A lone histidine stood among the leucines, alanines and charged side chains of a largely helical patch on a DUF302 domain-containing protein from Planotetraspora. That patch was the target site for an 88-residue minibinder.

The target sequence was: MSDLEKRISAYGHAETVRRLEQEIGSRGATIYGRVDHAANAVSAGMRMPPTVVLIFGNPRGGTLIMQSAPAAAYDLPLRVLVREAGPEVLVEYRRPELLAAAFGLTAEAVAPLHVIDEIVLAATAPPSPEGRD

The binder began as: MRREGLTPEERREERREMRRKAFRYFIRFMRFVVRQEANKEIVIAYLRDSYLRRYPELVRRLVRYFRKERRTAEDKAEILRLLDEEER

Co-folded model of the target and the binder:
Amino acid sequence: MSDLEKRISAYGHAETVRRLEQEIGSRGATIYGRVDHAANAVSAGMRMPPTVVLIFGNPRGGTLIMQSAPAAAYDLPLRVLVREAGPEVLVEYRRPELLAAAFGLTAEAVAPLHVIDEIVLAATAPPSPEGRD
Amino acid sequence: MRREGLTPEERREERREMRRKAFRYFIRFMRFVVRQEANKEIVIAYLRDSYLRRYPELVRRLVRYFRKERRTAEDKAEILRLLDEEER
């Protein structure tokens, strides 16, 4: 059993990344970076399926956590992986409970990291229920 | 965890439950923050930037608590009771 939460996106890879960026921004979080592994593979003369990691967080919430456990900075800010796996687009991220366990933090201390659950649900779910499905 | 094909009503309920969970996570973090000696300016900015629109009454109560020049043990107990009541 993987330590990553997984969700199948209703959208293609590029659209899923765009929707994640939109949901992150709408909640006042900052996108600190992006790693495009497929583009990196091309630069090395190789191929792999679309694979992007978004790196994001809320610096105020993150600071409150890291003031309590400075070493948690090793695993912050949050990361979300978007990858093609055959016909599916998967969105994967580490459960905040695992970060808590790794750094001796309580569930309460890492609770705001669960914003990633909302972001991923919103970015991957099909259109409005009234419109379809 | 792979999603099954949900009906429109089931998807609406999933979103409602996610919002309820988000509120409980906010409450739990605030309990942690109240028990910490976190920098009050950071906490107030965090509340205003991230939660004021979502939970305006609760954020105003929390900001009022953190802005106090001197926070008594009774002030702390009162705000913790509020957080417990909100969590249900």
């Amino acid at each position: 059993m993987s330590d990553l939460e997984k969700r199948i996106s209703a959208y293609g890879h590029a659209e899923t990344v765009r929707r994640l960026e939109q949901e992150i921004g709408s909640r006042g979080a900052t996108i600190y970076g992006r790693v495009d592994h497929a583009a990196n593979a091309v630069s090395a003369g190789m191929r792999m399926p679309p694979t992007v990691v978004l790196i994001f967080g809320n610096p105020r919430g993150g600071t409150l956590i890291m003031q309590s456990a400075p070493a948690a900075a090793y695993d912050l800010p949050l990361r979300v992986l978007v990858r093609e796996a055959g016909p599916e687009v998967l969105v994967e991220y580490r459960r905040p409970e695992l970060l808590a366990a790794a750094f001796g933090l309580t569930a309460e201390a890492v609770a705001p990291l669960h914003v990633i659950d909302e972001i991923v649900l919103a970015a991957t779910a099909p259109p409005s229920p009234e419109g379809r499905d | 965890m792979r999603r099954e094909g949900l009906t429109p009503e089931e998807r609406r309920e999933e979103r409602r439950e996610m919002r309820r969970k988000a509120f409980r996570y906010f409450i739990r973090f605030m309990r942690f923050v109240v028990r910490q000696e976190a920098n009050k300016e950071i906490v107030i900015a965090y509340l205003r930037d991230s939660y004021l629109r979502r939970y305006p009454e609760l954020v105003r109560r929390l900001v009022r608590y953190f802005r106090k020049e001197r926070r008594t043990a009774e002030d702390k107990a009162e705000i913790l009771r509020l957080l417990d009541e909100e969590e249900r």

Every complex here was a computed structure, and every effect on binding was inferred from the modelled interface rather than measured.

At the start, the binder's first helix ran from the target's Pro126, past Leu121 and that histidine, His114, to Glu108 and Leu64. Its second helix lay near the target's Asn58, Arg60 and Leu64. Each variant carried mutations in the binder and was compared with the reference, the best design up to that point.

## Variant 1: positions 11, 31 and 35

With histidine in place of Arg11, tryptophan in place of Arg31 and glutamate in place of Arg35, predicted affinity decreased sharply. Arg11 had rested on the target's Pro126, while the other two arginines had formed salt bridges with its Glu108. The variant could not be placed reliably. Losing positive charge beside Glu108, and adding an acid there, was a plausible cause, though no mutation was tested alone.

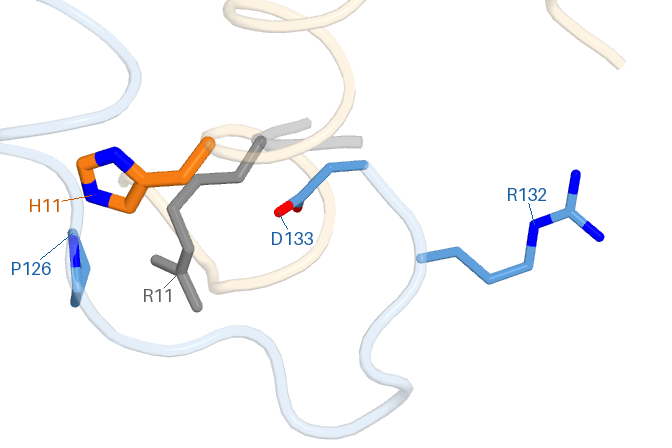
Histidine in place of Arg11 near the target's Pro126, Arg132 and Asp133, with the old side chain gray, the new one orange and target residues blue. These views use one predicted model apiece and draw its polar contacts as dashes; the text follows the consensus of the predictions, so the two can differ.

## Variant 2: position 25

Glutamine in place of Tyr25 was predicted to bind worse. Like the tyrosine, it lay against the target's Ala111 and His114, but farther along the helix the binder lost contact with the target's Pro126, Arg7 and Asp117. A flexible amide may have seated the helix less well than the broad phenol ring.

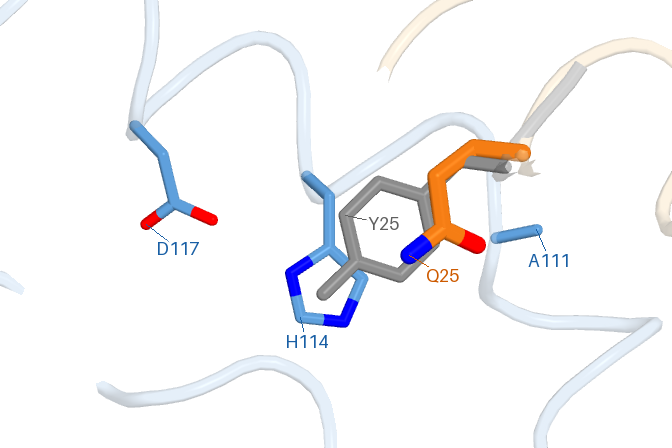
Glutamine in place of Tyr25, beside the target's Ala111, His114 and Asp117.

## Variant 3: position 1

Alanine in place of Met1 left predicted affinity essentially unchanged. Neither residue, at the tip of the binder's opening loop, made lasting contact with the target, so there was presumably little to gain or lose. Methionine stayed.

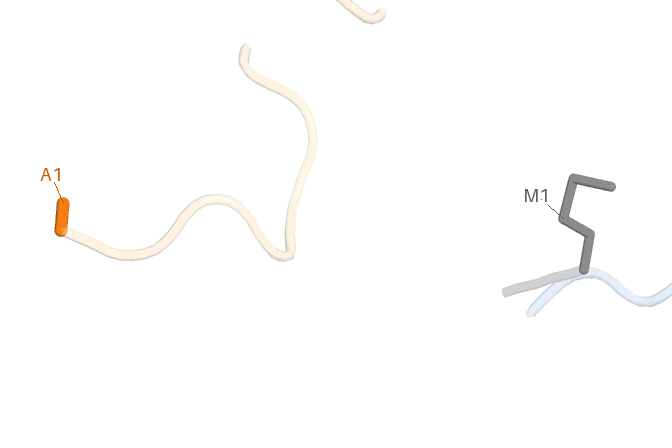
Alanine in place of Met1, with the old binder laid onto the new pose and no target residue near enough to draw.

## Variant 4: positions 8, 42 and 46

Phenylalanine in place of Pro8, valine in place of Ile42 and histidine in place of Tyr46 were together predicted to be severely damaging. Pro8 had made no regular contact. In the second helix, however, Ile42 had touched the target's Leu64, and Tyr46 had spread across its Asn58, Arg60, Gly61 and Leu64. No dependable arrangement emerged for the variant. Shrinking both side chains may have left too little nonpolar surface over Leu64.

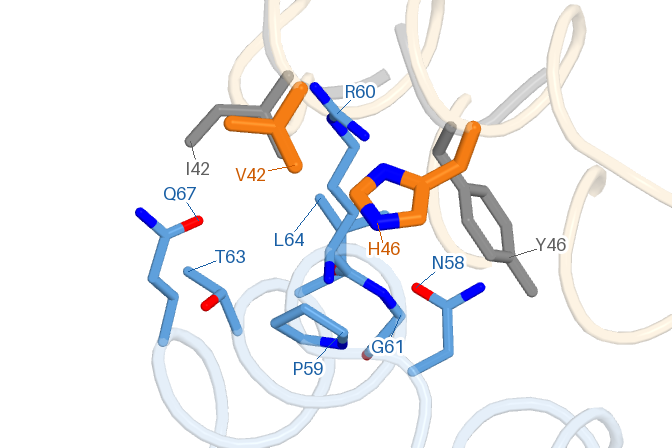
Histidine in place of Tyr46 and valine in place of Ile42, laid onto the earlier pose near the target's Asn58, Arg60, Gly61 and Leu64.

## Variant 5: position 8

Glutamate in place of Pro8 was predicted to be tolerated, with no clear gain. Unlike the proline, it reached the target's Pro129 from the start of the first helix. Such a peripheral touch by a charged side chain probably buried little surface, and it was not kept.

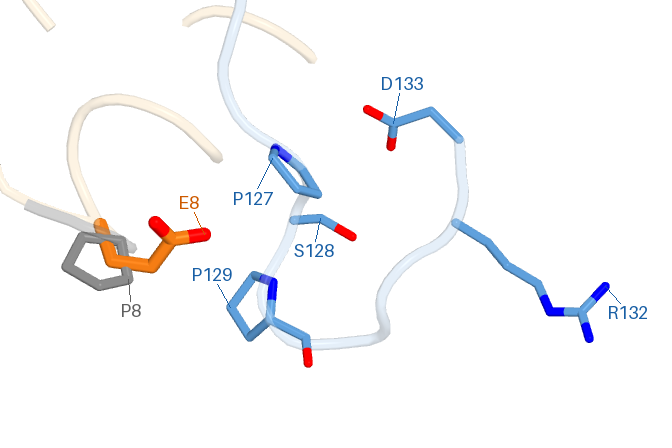
Glutamate in place of Pro8, near the target's Ser128, Pro129 and Arg132.

## Variant 6: position 49

The predicted effect of phenylalanine in place of Asp49 was negative. The aspartate, in the second helix, had made a salt bridge with the target's Arg60. The ring still leaned on that arginine, but the binder's Ala45 lost contact with it, and Tyr46 left the target's Asn58. Aromatic rings can pair well with arginine, yet here the opposite charge seemed more useful.

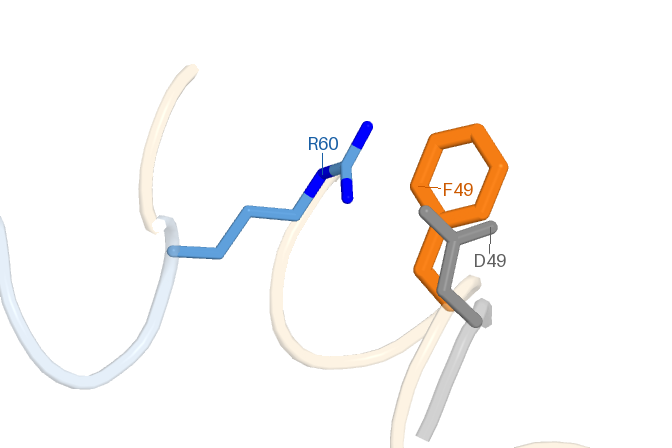
Phenylalanine in place of Asp49, next to the target's Arg60.

## Variant 7: position 3

Phenylalanine in place of Arg3 was predicted to bind about as well as the reference. The arginine had no persistent partner, whereas the ring settled against the target's Arg7, Leu121 and Ala125. Holding a loose loop still may have offset the added contact. The mutation was set aside.

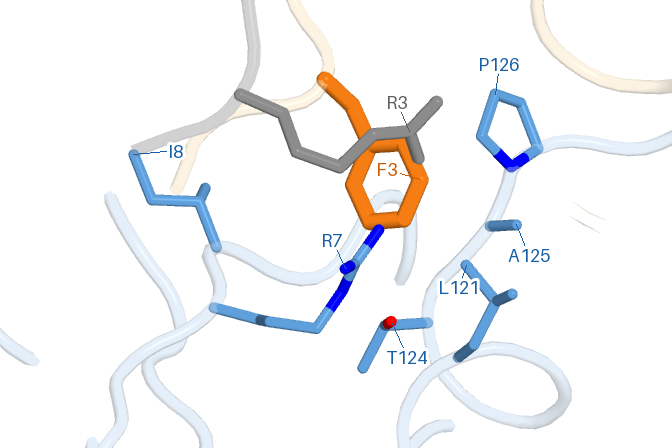
Phenylalanine in place of Arg3, among the target's Arg7, Leu121 and Ala125.

## Variant 8: position 43

With isoleucine in place of Val43, the predicted effect was neutral. Both side chains only grazed the target's Leu64 from the second helix, and the binder's Phe29 lost contact with the target's Ile65. The extra carbon apparently filled nothing useful, and the starting design remained the reference.

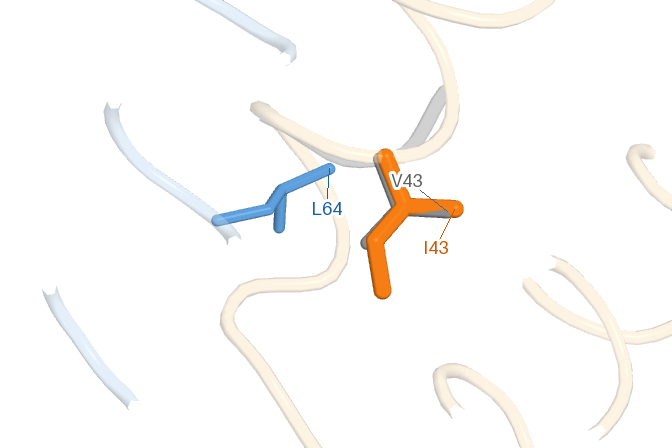
Isoleucine in place of Val43, near the target's Leu64.

## Variant 9: position 28

Aspartate in place of Arg28 increased predicted affinity. The arginine had lain against the target's Glu108 without a salt bridge. The aspartate kept that contact but brought two negative charges close, and the binder's Arg31 lost its salt bridge to the same glutamate. These contacts did not explain the gain. Relief of crowded positive charge on the first helix was one possibility. This variant became the reference.

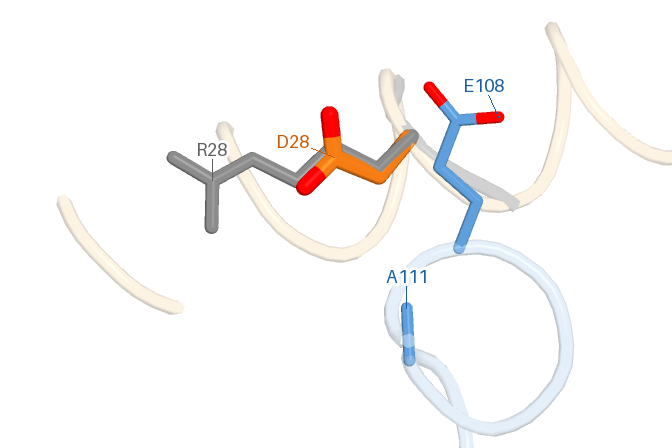
Aspartate in place of Arg28, beside the target's Glu108 and Ala111.

## Variant 10: positions 4, 12 and 22

Proline in place of Glu4, alanine in place of Arg12 and proline in place of Ala22 decreased predicted affinity. The first removed a like charge near the target's Glu88, and the second a faint touch on its Pro129. Pro22 still met the target's Glu118, but the binder's Arg11 and Glu14 lost their hold on the target's Pro126, Arg7 and Leu121. Proline lacks the backbone hydrogen a helix needs, so distortion at position 22 was a reasonable suspect, though unproven.

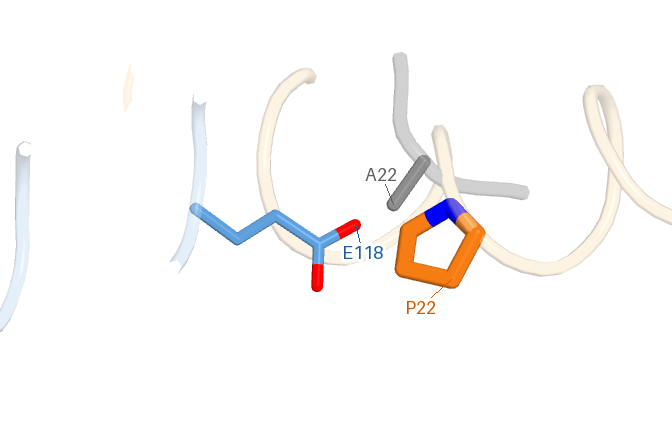
Proline in place of Ala22, against the target's Glu118.

## Variant 11: positions 14, 15 and 50

Aspartate in place of Glu14, phenylalanine in place of Arg15 and threonine in place of Ser50 were jointly predicted to be advantageous. The shorter acid stayed on the target's Leu121 but lost the salt bridge to its Arg7. Thr50, like the serine, hydrogen-bonded to the target's Asn58.

Position 15 traded a hydrogen bond to the target's Ser128 for a ring lying across its Leu121, Ala122, Ala125 and Asp133. The binder's Arg11 also gained a hydrogen bond to the backbone of the target's Pro126 and contact with its Pro127 and Ser128. Covering a mostly nonpolar patch may have helped, but the credit belonged to the set, and all three mutations entered the reference.

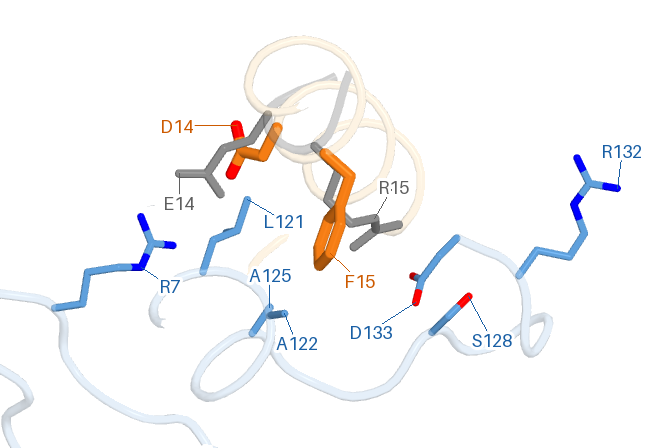
Phenylalanine in place of Arg15 and aspartate in place of Glu14, near the target's Arg7, Leu121, Ala122 and Ala125.

## Variant 12: positions 14, 29 and 33

With glutamate in place of Asp14, tryptophan in place of Phe29 and isoleucine in place of Val33, the binder was predicted to bind better. The restored glutamate regained its salt bridge with the target's Arg7. Trp29 kept the phenylalanine's contacts with the target's Leu64, Ile65, Ala109 and Pro112 and extended to Gly61. Ile33 settled on Leu64, which the valine had only brushed.

Meanwhile, the binder's Arg11 and Arg19 lost their links to the target's Asp133, and Arg11 also left its Pro127. Fuller nonpolar packing and the recovered charge pair may together have outweighed those losses. This became the new reference.

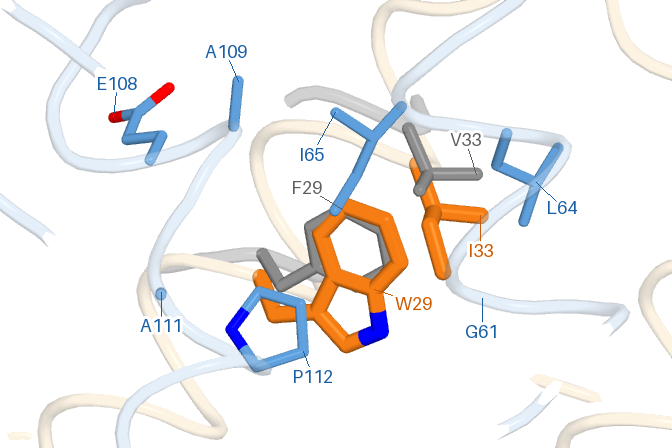
Tryptophan in place of Phe29 and isoleucine in place of Val33, near the target's Gly61, Leu64, Ile65, Ala109 and Pro112.

## Variant 13: positions 25, 29 and 49

Arginine in place of Tyr25, alanine in place of Trp29 and threonine in place of Asp49 had a strongly negative predicted effect. In this reference, Tyr25 both touched and hydrogen-bonded to the target's His114, Trp29 covered the patch around its Leu64, and Asp49 paired with its Arg60. The variant had no trustworthy pose, plausibly because two aromatic anchors and a charge pair went at once.

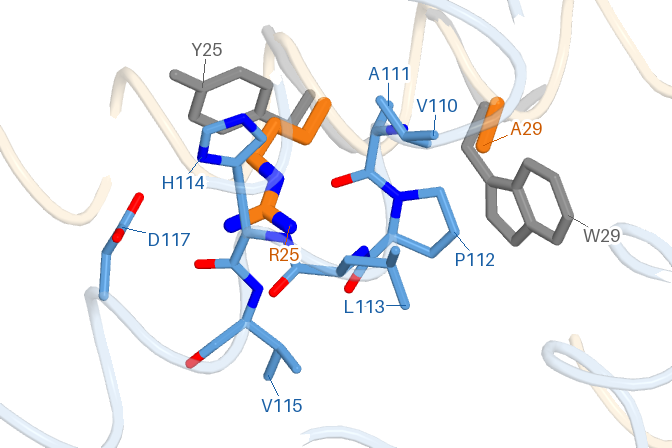
Arginine in place of Tyr25 and alanine in place of Trp29, laid onto the earlier pose near the target's Ala111, Pro112 and His114.

## Variant 14: positions 15, 18 and 35

Predicted affinity fell steeply with arginine in place of Phe15, glutamate in place of Met18 and glutamate in place of Arg35. Phe15 and Met18 had shared the target's Leu121, with the methionine also against its Asp117 and Glu118, while Arg35 had bridged to its Glu108. The variant's placement was too uncertain to read contacts from. Both new glutamates would have faced acids, making repulsion a likely contributor.

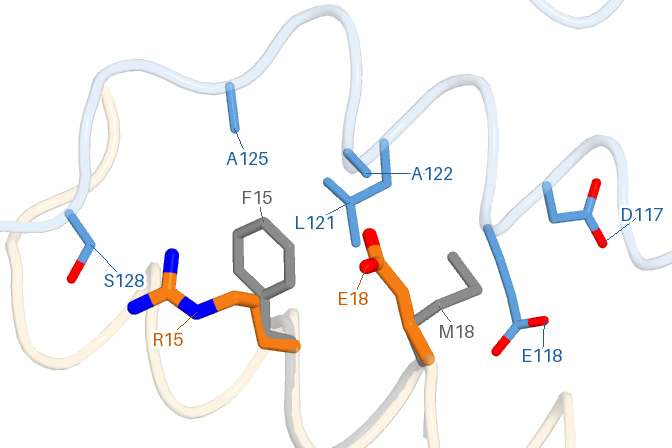
Glutamate in place of Met18 and arginine in place of Phe15, laid onto the earlier pose near the target's Asp117, Glu118 and Leu121.

## Variant 15: positions 11, 14 and 54

Glutamine in place of Arg11, lysine in place of Glu14 and lysine in place of Arg54 were predicted to be damaging. Gln11 stayed on the target's Pro126 and added a hydrogen bond to its backbone, and Lys54 preserved the salt bridge with the target's Glu118. Lys14 still touched the target's Leu121 but set a positive charge beside its Arg7. Turning that attraction into repulsion was the likeliest explanation, although it was not isolated.

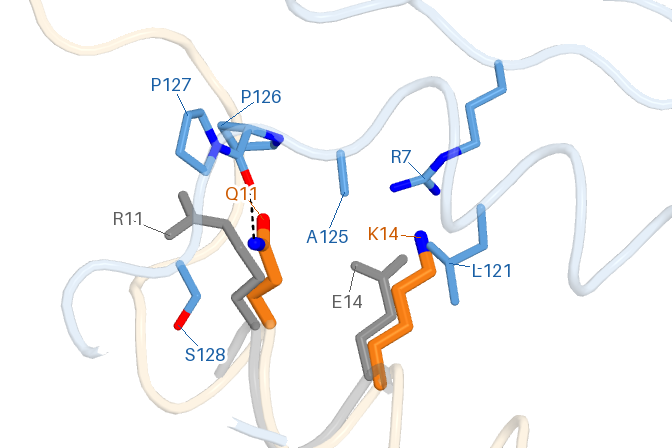
Glutamine in place of Arg11 and lysine in place of Glu14, near the target's Arg7, Leu121 and Pro126.

## Variant 16: position 25

Valine in place of Tyr25 was predicted to bind far worse. It still touched the target's Ala111 and His114 but could not hydrogen-bond to the histidine. The binder's Trp29 lost the target's Gly61, and Ile33 lost its Leu64, suggesting that the helix had shifted. New polar links, from the binder's Arg19 to the backbone of the target's Asp133 and from Lys21 to its Asp117, did not make up the difference.

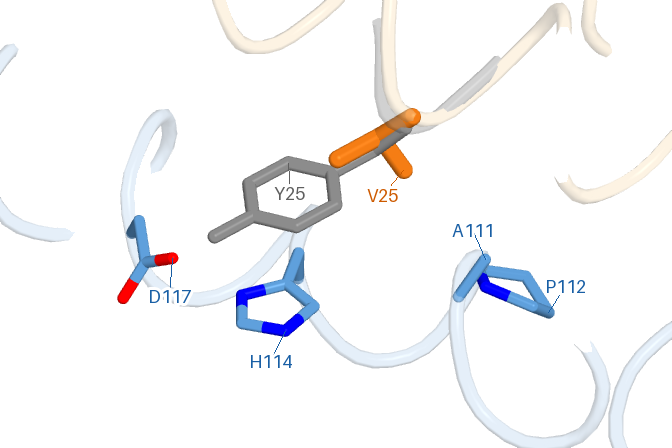
Valine in place of Tyr25, beside the target's Ala111, Pro112 and His114.

## Variant 17: position 25

Phenylalanine in place of Tyr25 also brought a large decrease in predicted affinity. The ring remained against the target's Ala111 and His114, but the hydrogen bond was gone, and the binder's Trp29 again lost the target's Gly61. Since only the hydroxyl had been removed, a ring alone appeared insufficient. With the glutamine and valine results, this suggested that the position needed a polar group held at tyrosine's reach.

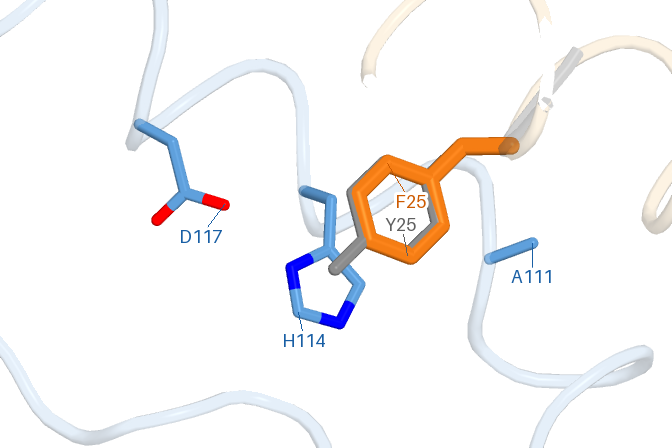
Phenylalanine in place of Tyr25, beside the target's Ala111, His114 and Asp117.

## Variant 18: positions 28, 32 and 45

Lysine in place of Asp28, valine in place of Phe32 and tryptophan in place of Ala45 were predicted to be highly damaging. Asp28 had sat by the target's Glu108, Phe32 had covered its Glu108 and Ala109, and Ala45 had just skimmed its Arg60. No convincing complex was obtained. Lost aromatic packing, crowding by tryptophan or the return of positive charge at position 28 could each have contributed.

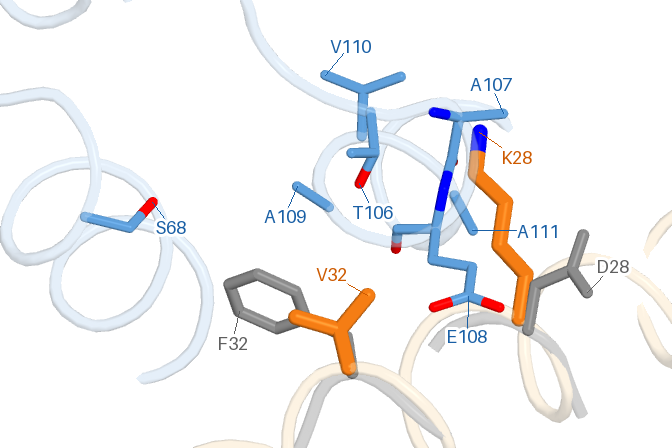
Valine in place of Phe32 and lysine in place of Asp28, laid onto the earlier pose near the target's Ser68, Glu108 and Ala109.

## Variant 19: position 45

Serine in place of Ala45 was predicted to be tolerated, without improving on the reference. Its hydroxyl turned a slight touch on the target's Arg60 into a hydrogen bond, and the binder's Phe32 gained contact with the target's Ser68. An exposed hydrogen bond competes with water, which may be why little changed. Alanine was retained.

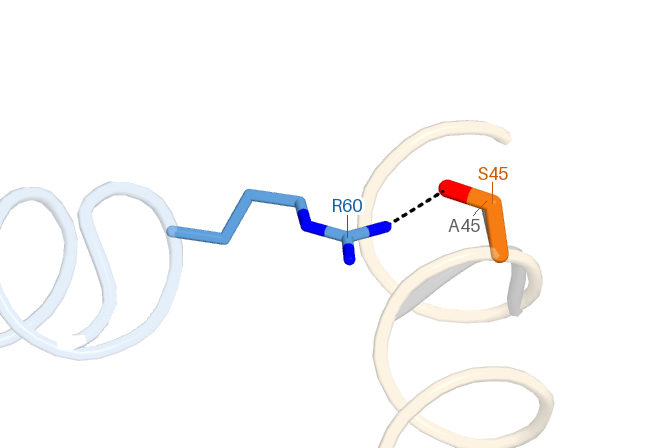
Serine in place of Ala45, next to the target's Arg60.

## The resulting design

The best design overall was variant 12, confidently modelled and predicted to bind far better than the start. It carried Phe15, Asp28, Trp29, Ile33 and Thr50, with position 14 back to its original glutamate.

Its sequence was: MRREGLTPEERREEFREMRRKAFRYFIDWMRFIVRQEANKEIVIAYLRDTYLRRYPELVRRLVRYFRKERRTAEDKAEILRLLDEEER

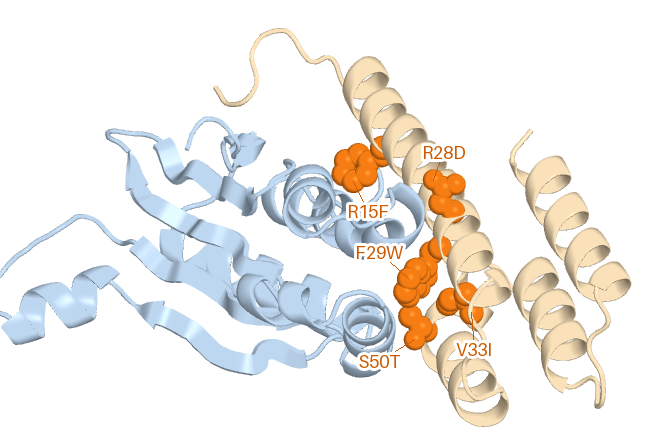
The whole final complex, with the target pale blue, the binder pale orange and side chains that differ from the start as orange spheres.

## What the target wanted

The predictions favored a first helix with large side chains over two nonpolar patches. Binder Trp29, Phe32 and Ile33 covered the region around the target's Leu64 and Ala109, while Phe15 and Met18 covered its Leu121, although those residues were only tested in combinations. Between the patches, the clearest single preference was for tyrosine at position 25, with its hydroxyl at the target's His114. From the second helix, Tyr46 added cover over Leu64.

Around this core, the predictions favored acids at binder positions 14 and 49, facing the target's Arg7 and Arg60, and bases at 35 and 54, facing its Glu108 and Glu118. Aspartate at 28 was a favored exception to charge matching. They argued against replacing Tyr25 or putting a ring at 49 and, less directly, against shrinking the aromatic anchors, reversing those charge pairs, or placing an acid at 18 or a proline in mid-helix. Extra contacts at the fringe brought no clear predicted gain.